# Mutating a helical minibinder against an MgtE domain protein

The starting design is an 85-residue minibinder with three helices, modelled against a magnesium transporter MgtE intracellular domain-containing protein from Pseudomonadota. Nothing here is measured in the lab: both the structures and the binding effects are computational predictions.

Target: MLFRYFRSDDVFVRALRAAVASHRPAALHALLASHGDRAFAKALSDLSGRVIADALSMLPASNRAGVLNRLSLAARNRLRENEGSHARDSLYARSAASGSPLFLLW

Starting binder: NSLKEEVDRILDLIALLIMSAAELIKKIKKSGDPDSSIKRILKAKLNTLEKVLKEFMKEDDFGDEEDKEFIDALYEIVKKLKKLV

Helix 1 of the binder makes most of the contacts. Its D8 and D12 form salt bridges with target R14, and D12 also pairs with target R17. Farther along, binder L16 rests on target A15, A18 and A19, while binder M19 sits among target F3, V11, F12, A15 and L31. Helix 2 meets L102, L105 and W106 at the target's C-terminus, and helix 3 runs along its N-terminal region.

Each variant is built from the best design so far, called the parent, and compared with it.

## L24Q and F70I

With L24Q and F70I together, predicted binding is much weaker. Binder F70, on helix 3, lies against target D10, V11 and R14, but isoleucine keeps only R14. Position 24, on helix 1, has no lasting target contact in either form. Lost coverage could explain the drop, though glutamine might also disturb the binder's own packing.

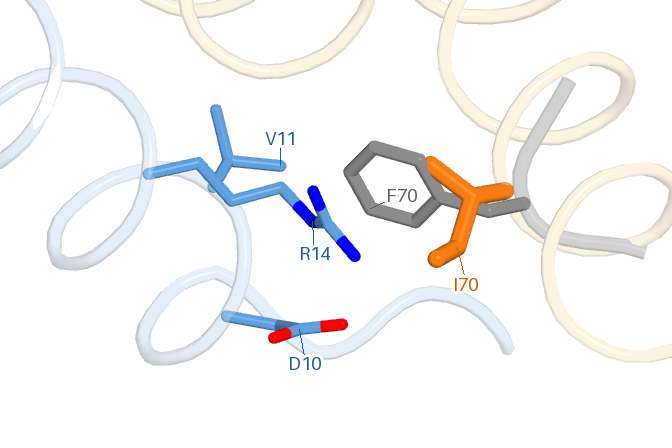
F70I beside target D10, V11 and R14, with the old side chain gray, the new one orange and target residues blue. Here and below, any dashes link polar atoms that lie close in one sampled model; the text counts only contacts that most of the models share.

## E6I

E6I is predicted to weaken binding sharply, leaving no reliable pose. Binder E6, early in helix 1, makes no consistent contact with the target, so the contacts do not explain this result.

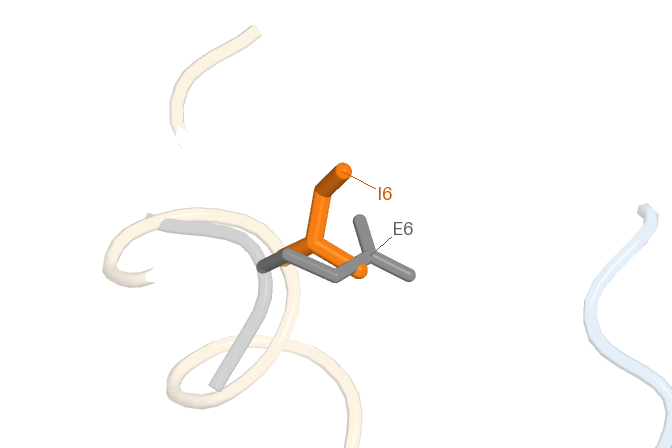
E6I, with the variant laid onto the parent's pose and no target residue close enough to draw.

## F70I

On its own, F70I makes predicted binding much weaker. Isoleucine touches target F6 and R14 but gives up D10 and V11. New contacts elsewhere, including binder L74 and I77 against target V11, do not compensate. This parent seems to rely on the broad aromatic ring to cover the patch.

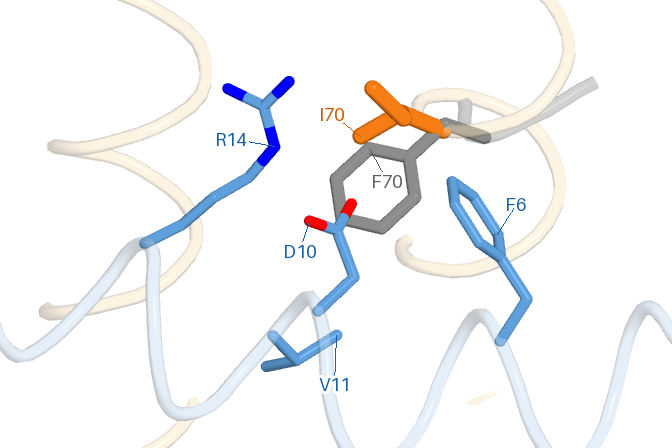
F70I with target F6, D10, V11 and R14.

## M19Y and I25F

Pairing M19Y with I25F on helix 1 is predicted to weaken binding. Tyrosine keeps most of methionine's neighbors but trades target F3 for H35. Binder F25 only grazes target L2, where isoleucine sat snugly. Rigid rings may fit these spots less well, although either mutation could be responsible.

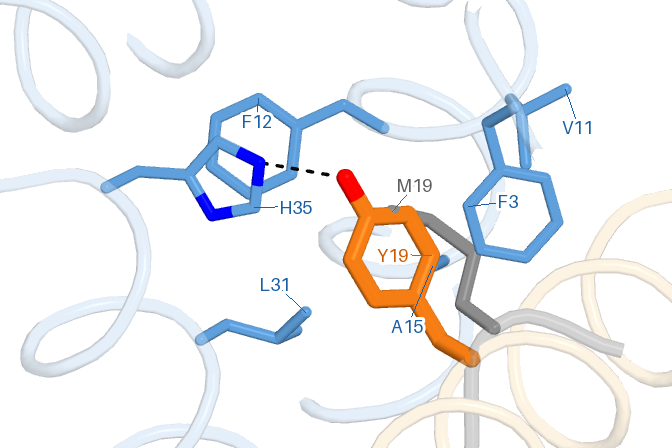
M19Y among target F3, V11, F12, A15, L31 and H35.

## M19E and F70Q

Predicted binding is far weaker with M19E and F70Q, and the model finds no dependable pose. Glutamate would put a charge in the hydrophobic pocket around binder M19, while glutamine removes the ring covering target V11. Both are plausible costs, and this variant cannot separate them.

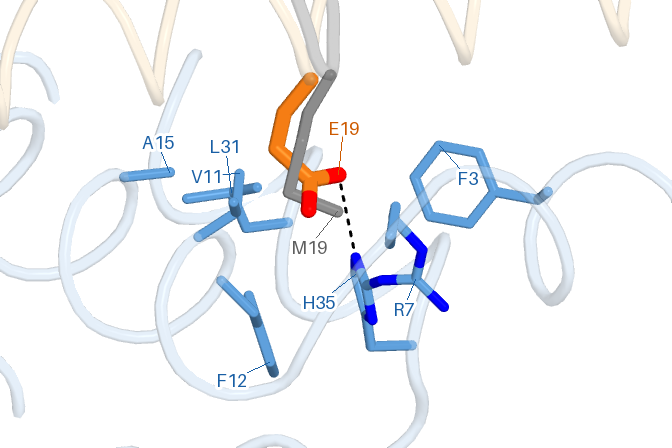
M19E with target F3, R7, V11, F12, A15, L31 and H35.

## L16I and L84D

L16I plus L84D is also predicted to weaken binding greatly, with no trustworthy pose to inspect. In the parent, L16 covers the target's alanine patch and L84, at the end of helix 3, touches target L2. Isoleucine branches closer to the backbone than leucine, and aspartate puts charge at a nonpolar contact. Either might spoil the fit.

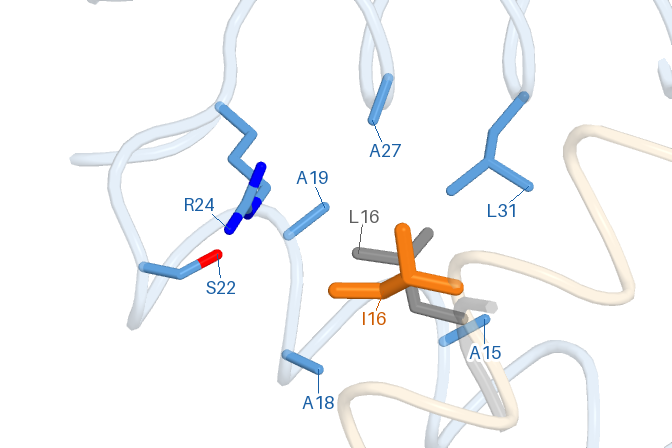
L16I near target A15, A18, A19, S22, R24, A27 and L31.

## S20L and A73T

With S20L and A73T, predicted binding is stronger. Neither original residue holds a stable target contact. Now binder L20, on helix 1, reaches target A27 and W106, while T73 on helix 3 just brushes target V11. Binder E23 also gains a hydrogen bond to target S34, and binder L74 meets target V11.

Leucine's added hydrophobic contact is the more obvious explanation, but neither mutation is tested alone. Both carry forward in the new parent.

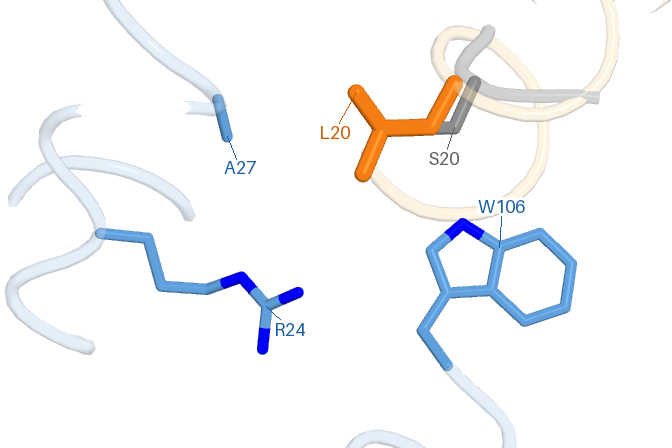
S20L with target R24, A27 and W106.

## E23I

E23I is predicted to strengthen binding. This helix 1 residue gives up its hydrogen bond to target S34 and instead nestles against target F3, A30 and S34. Nearby, binder M19 picks up target H35. Covering this largely nonpolar surface appears to be worth more than one hydrogen bond from a charged side chain. This variant becomes the parent.

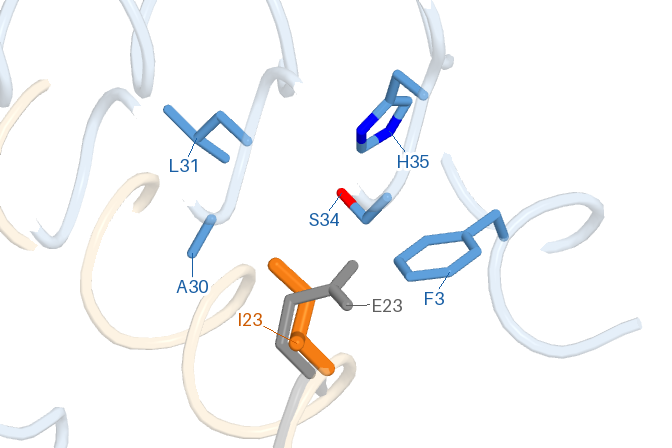
E23I beside target F3, A30, L31, S34 and H35.

## L13Q and F70I

Combining L13Q with F70I leaves predicted binding about the same. Binder L13, on helix 1, only skims target A18, and glutamine adds a faint touch on target R24. Binder I70 again loses target D10 and V11, this time without the earlier penalty. Perhaps the added packing along helix 1 makes the ring less necessary, although L13Q could also play a part. The parent stays.

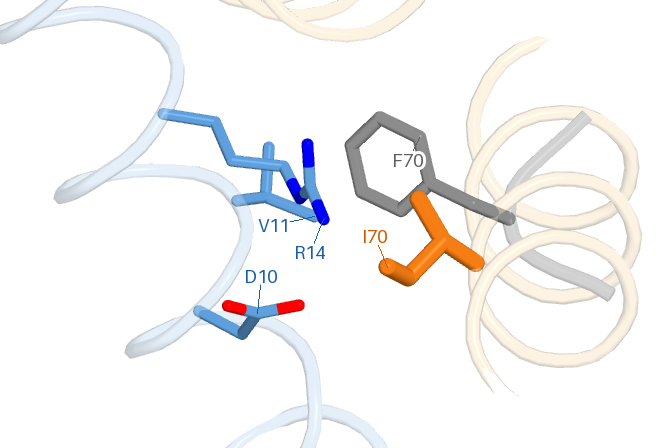
F70I with target D10, V11 and R14.

## L16F

Predicted binding is weaker with L16F. Phenylalanine keeps target A15, A18 and A19 and extends to R24, A27 and F103. However, binder L20 loses target A27, and binder L84 loses target L2. The ring may crowd a space that leucine already fills, showing that more contacts need not mean a better fit.

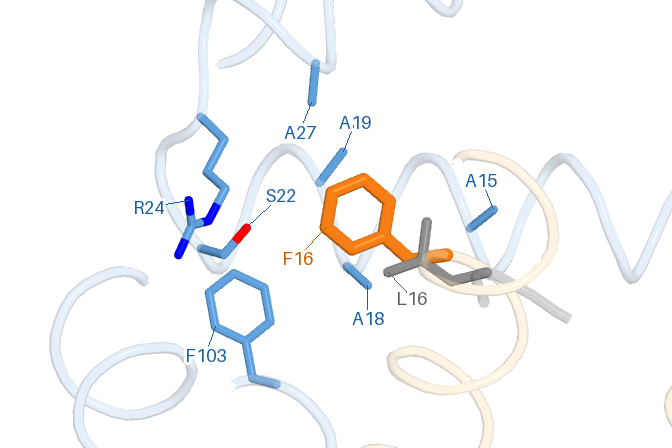
L16F among target A15, A18, A19, S22, R24, A27 and F103.

## L13Q and D72K

L13Q with D72K produces no clear change in predicted binding. Binder Q13 makes only glancing contact with target A18 and R24. Position 72, on helix 3, stays clear of the target with either charge.

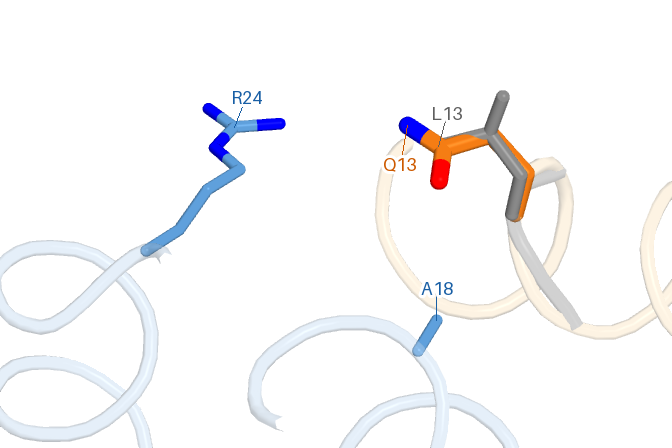
L13Q near target A18 and R24.

## A21L

A21L leaves predicted binding essentially unchanged. The helix 1 alanine touches target W106, whereas the larger leucine finds no lasting partner. That small contact appears dispensable.

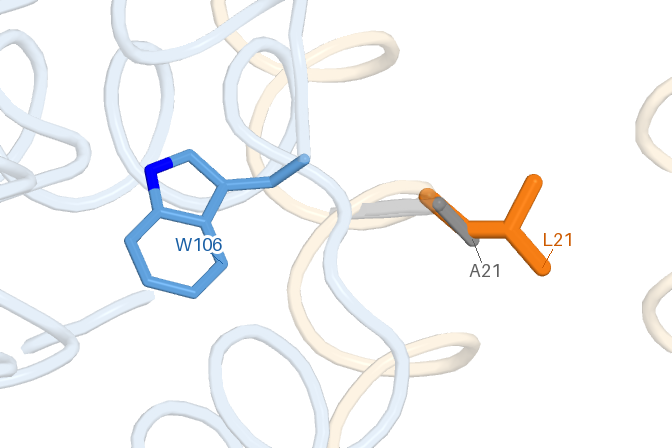
A21L beside target W106.

## D67N

Predicted binding holds level with D67N. The helix 3 aspartate has no regular target contact, while asparagine forms a hydrogen bond to target R14. The new bond may add little because binder D8 and D12 already engage that arginine.

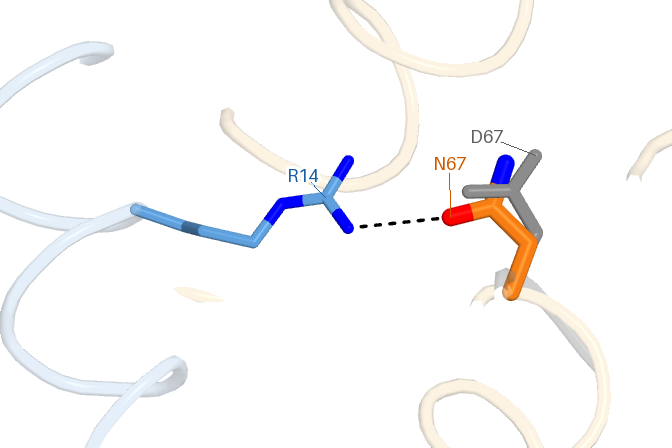
D67N and target R14, with the parent laid onto the variant's pose.

## L17M and K45G

Together, L17M and K45G make little difference to predicted binding. Binder L17 on helix 1 and K45 on helix 2 both lean on target W106, and neither replacement does. As with A21L, this suggests that individual contacts with the terminal tryptophan contribute little.

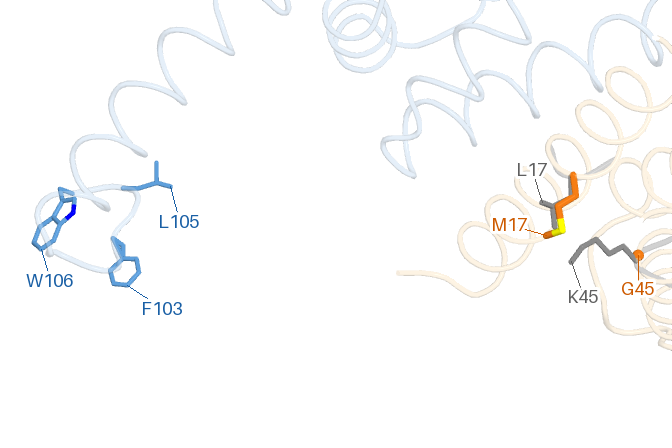
L17M and K45G near target F103, L105 and W106.

## F62I and G63E

With F62I and G63E, predicted binding is about as strong as the parent's. Both positions lie in the binder loop before helix 3 and stay off the target. Binder M19 and A22 lose target F6, and binder I23 loses target F3, without an evident cost.

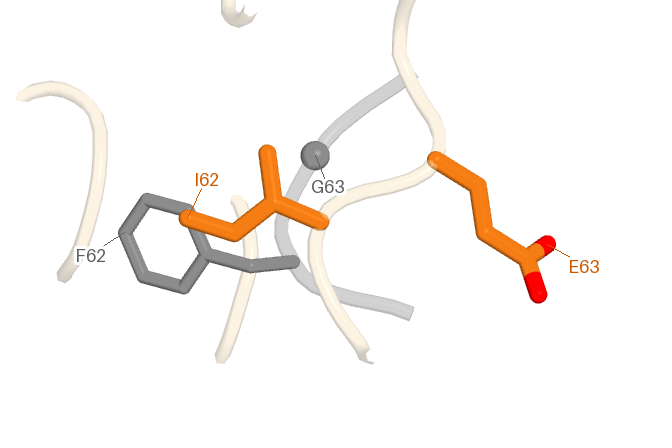
F62I and G63E, with no target residue close enough to draw.

## K43R and D72K

K43R plus D72K has no appreciable effect on predicted binding. The first keeps a positive charge on helix 2, and the second reverses a charge on helix 3. Neither position engages the target before or after.

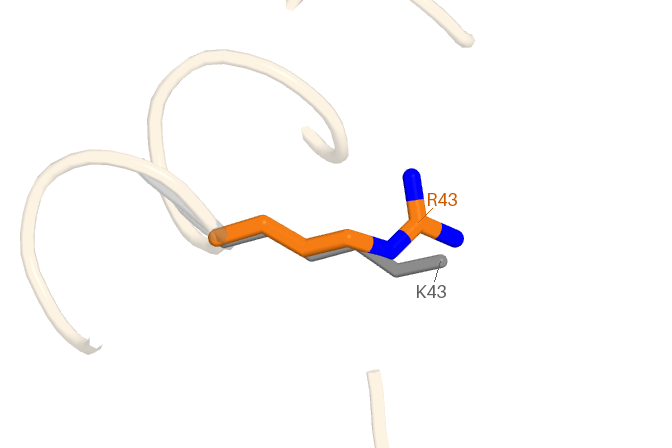
K43R, with no target residue near enough to show.

## L11W and L49K

L11W with L49K is predicted to weaken binding substantially. Binder position 11, on helix 1, only grazes target R14 as either residue. On helix 2, K49 reaches target W106, where the parent's leucine has no consistent contact. Meanwhile, binder D8 loses its salt bridge and backbone hydrogen bond to target R14, and binder D12 loses target A18. Either the bulky ring or the new charge might shift the helices enough to disrupt this polar anchor.

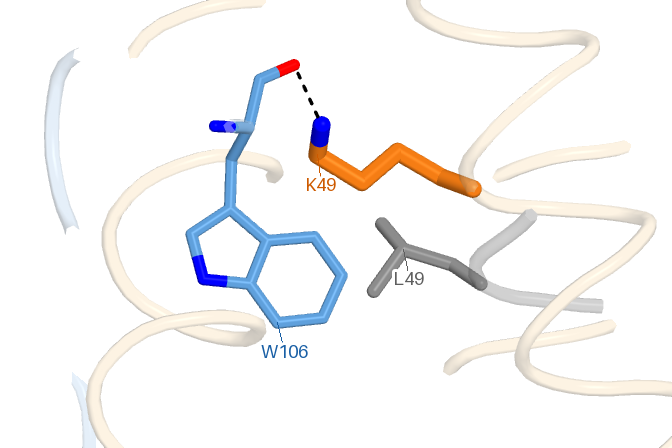
L49K beside target W106.

## D12Q and L24I

Predicted binding is much weaker with D12Q and L24I. Binder Q12 still touches target R14 and R17, but a neutral side chain cannot keep aspartate's salt bridges to them. Binder D8 also loses its bonds to target R14. Position 24 remains off the target. Lost charge pairing is the likeliest cause, though an effect of L24I on the fold cannot be excluded.

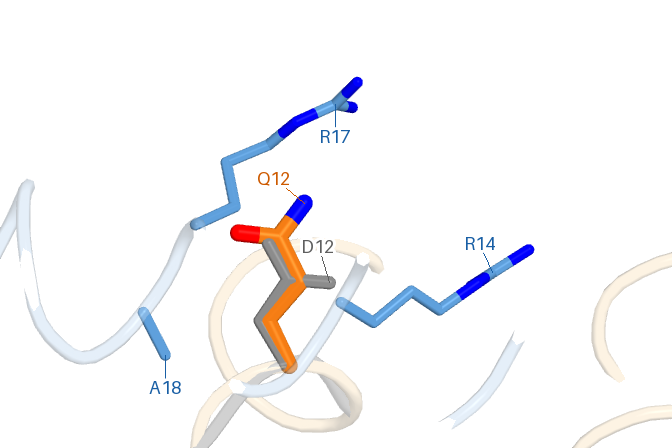
D12Q with target R14, R17 and A18, with the parent laid onto the variant's pose.

## D72K

D72K alone leaves predicted binding where it was. Neither side chain at this helix 3 position meets the target, consistent with the paired variants that include it.

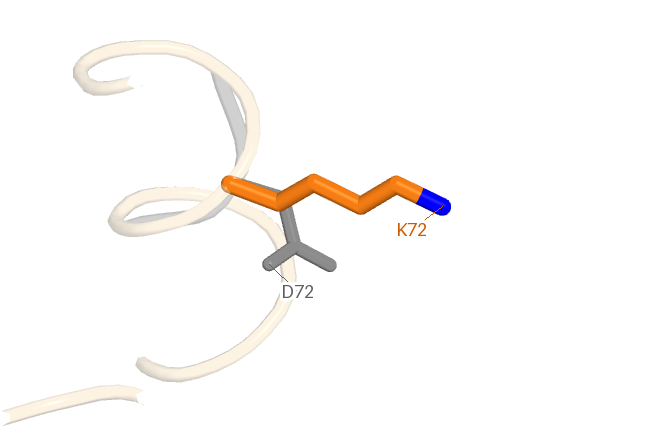
D72K, with no target residue close enough to draw.

## The final design

The best design carries S20L, E23I and A73T. Its predicted binding is much stronger than the starting design's, and its interface is modelled with confidence.

Final binder: NSLKEEVDRILDLIALLIMLAAILIKKIKKSGDPDSSIKRILKAKLNTLEKVLKEFMKEDDFGDEEDKEFIDTLYEIVKKLKKLV

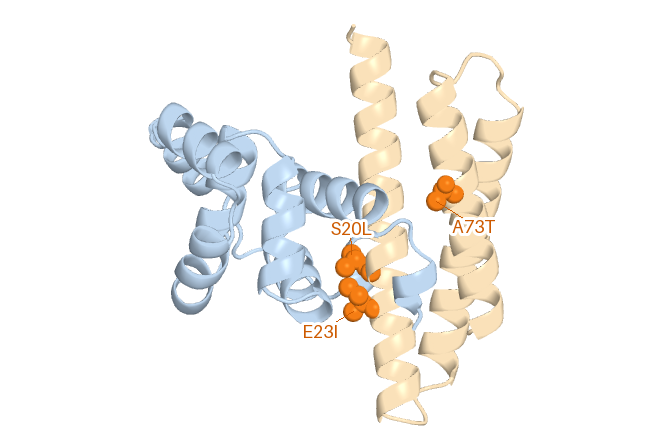
The final complex, with the target pale blue, the binder pale orange and side chains that differ from the start as orange spheres.

## What this target wants from a binder

The predictions favor a helix with acidic residues at one end of its binding face and well-fitted hydrophobic residues along the rest. Binder D8 and D12 pair with the target's R14 and R17 patch, and variants that break those salt bridges fare poorly. Leucine at binder position 16 suits the target's alanine patch, and flexible methionine at 19 fits the pocket around target F3, F12 and L31. Aliphatic side chains at 20 and 23 extend the interface over target A27, F3 and A30, with the clearest evidence for isoleucine at 23.

On binder helix 3, phenylalanine at 70 is the safer choice over target V11 and R14, though its importance seems to depend on the rest of the design. Binder positions 13, 43, 62, 63, 67 and 72 tolerate the changes tried, as do 17, 21 and 45 beside target W106.

The predictions argue against an aromatic ring at binder position 16 and against isoleucine in place of E6. Less certainly, because the evidence comes from paired mutations, they disfavor neutralizing binder D12, placing tyrosine at 19, and putting charge at 19, 49 or 84.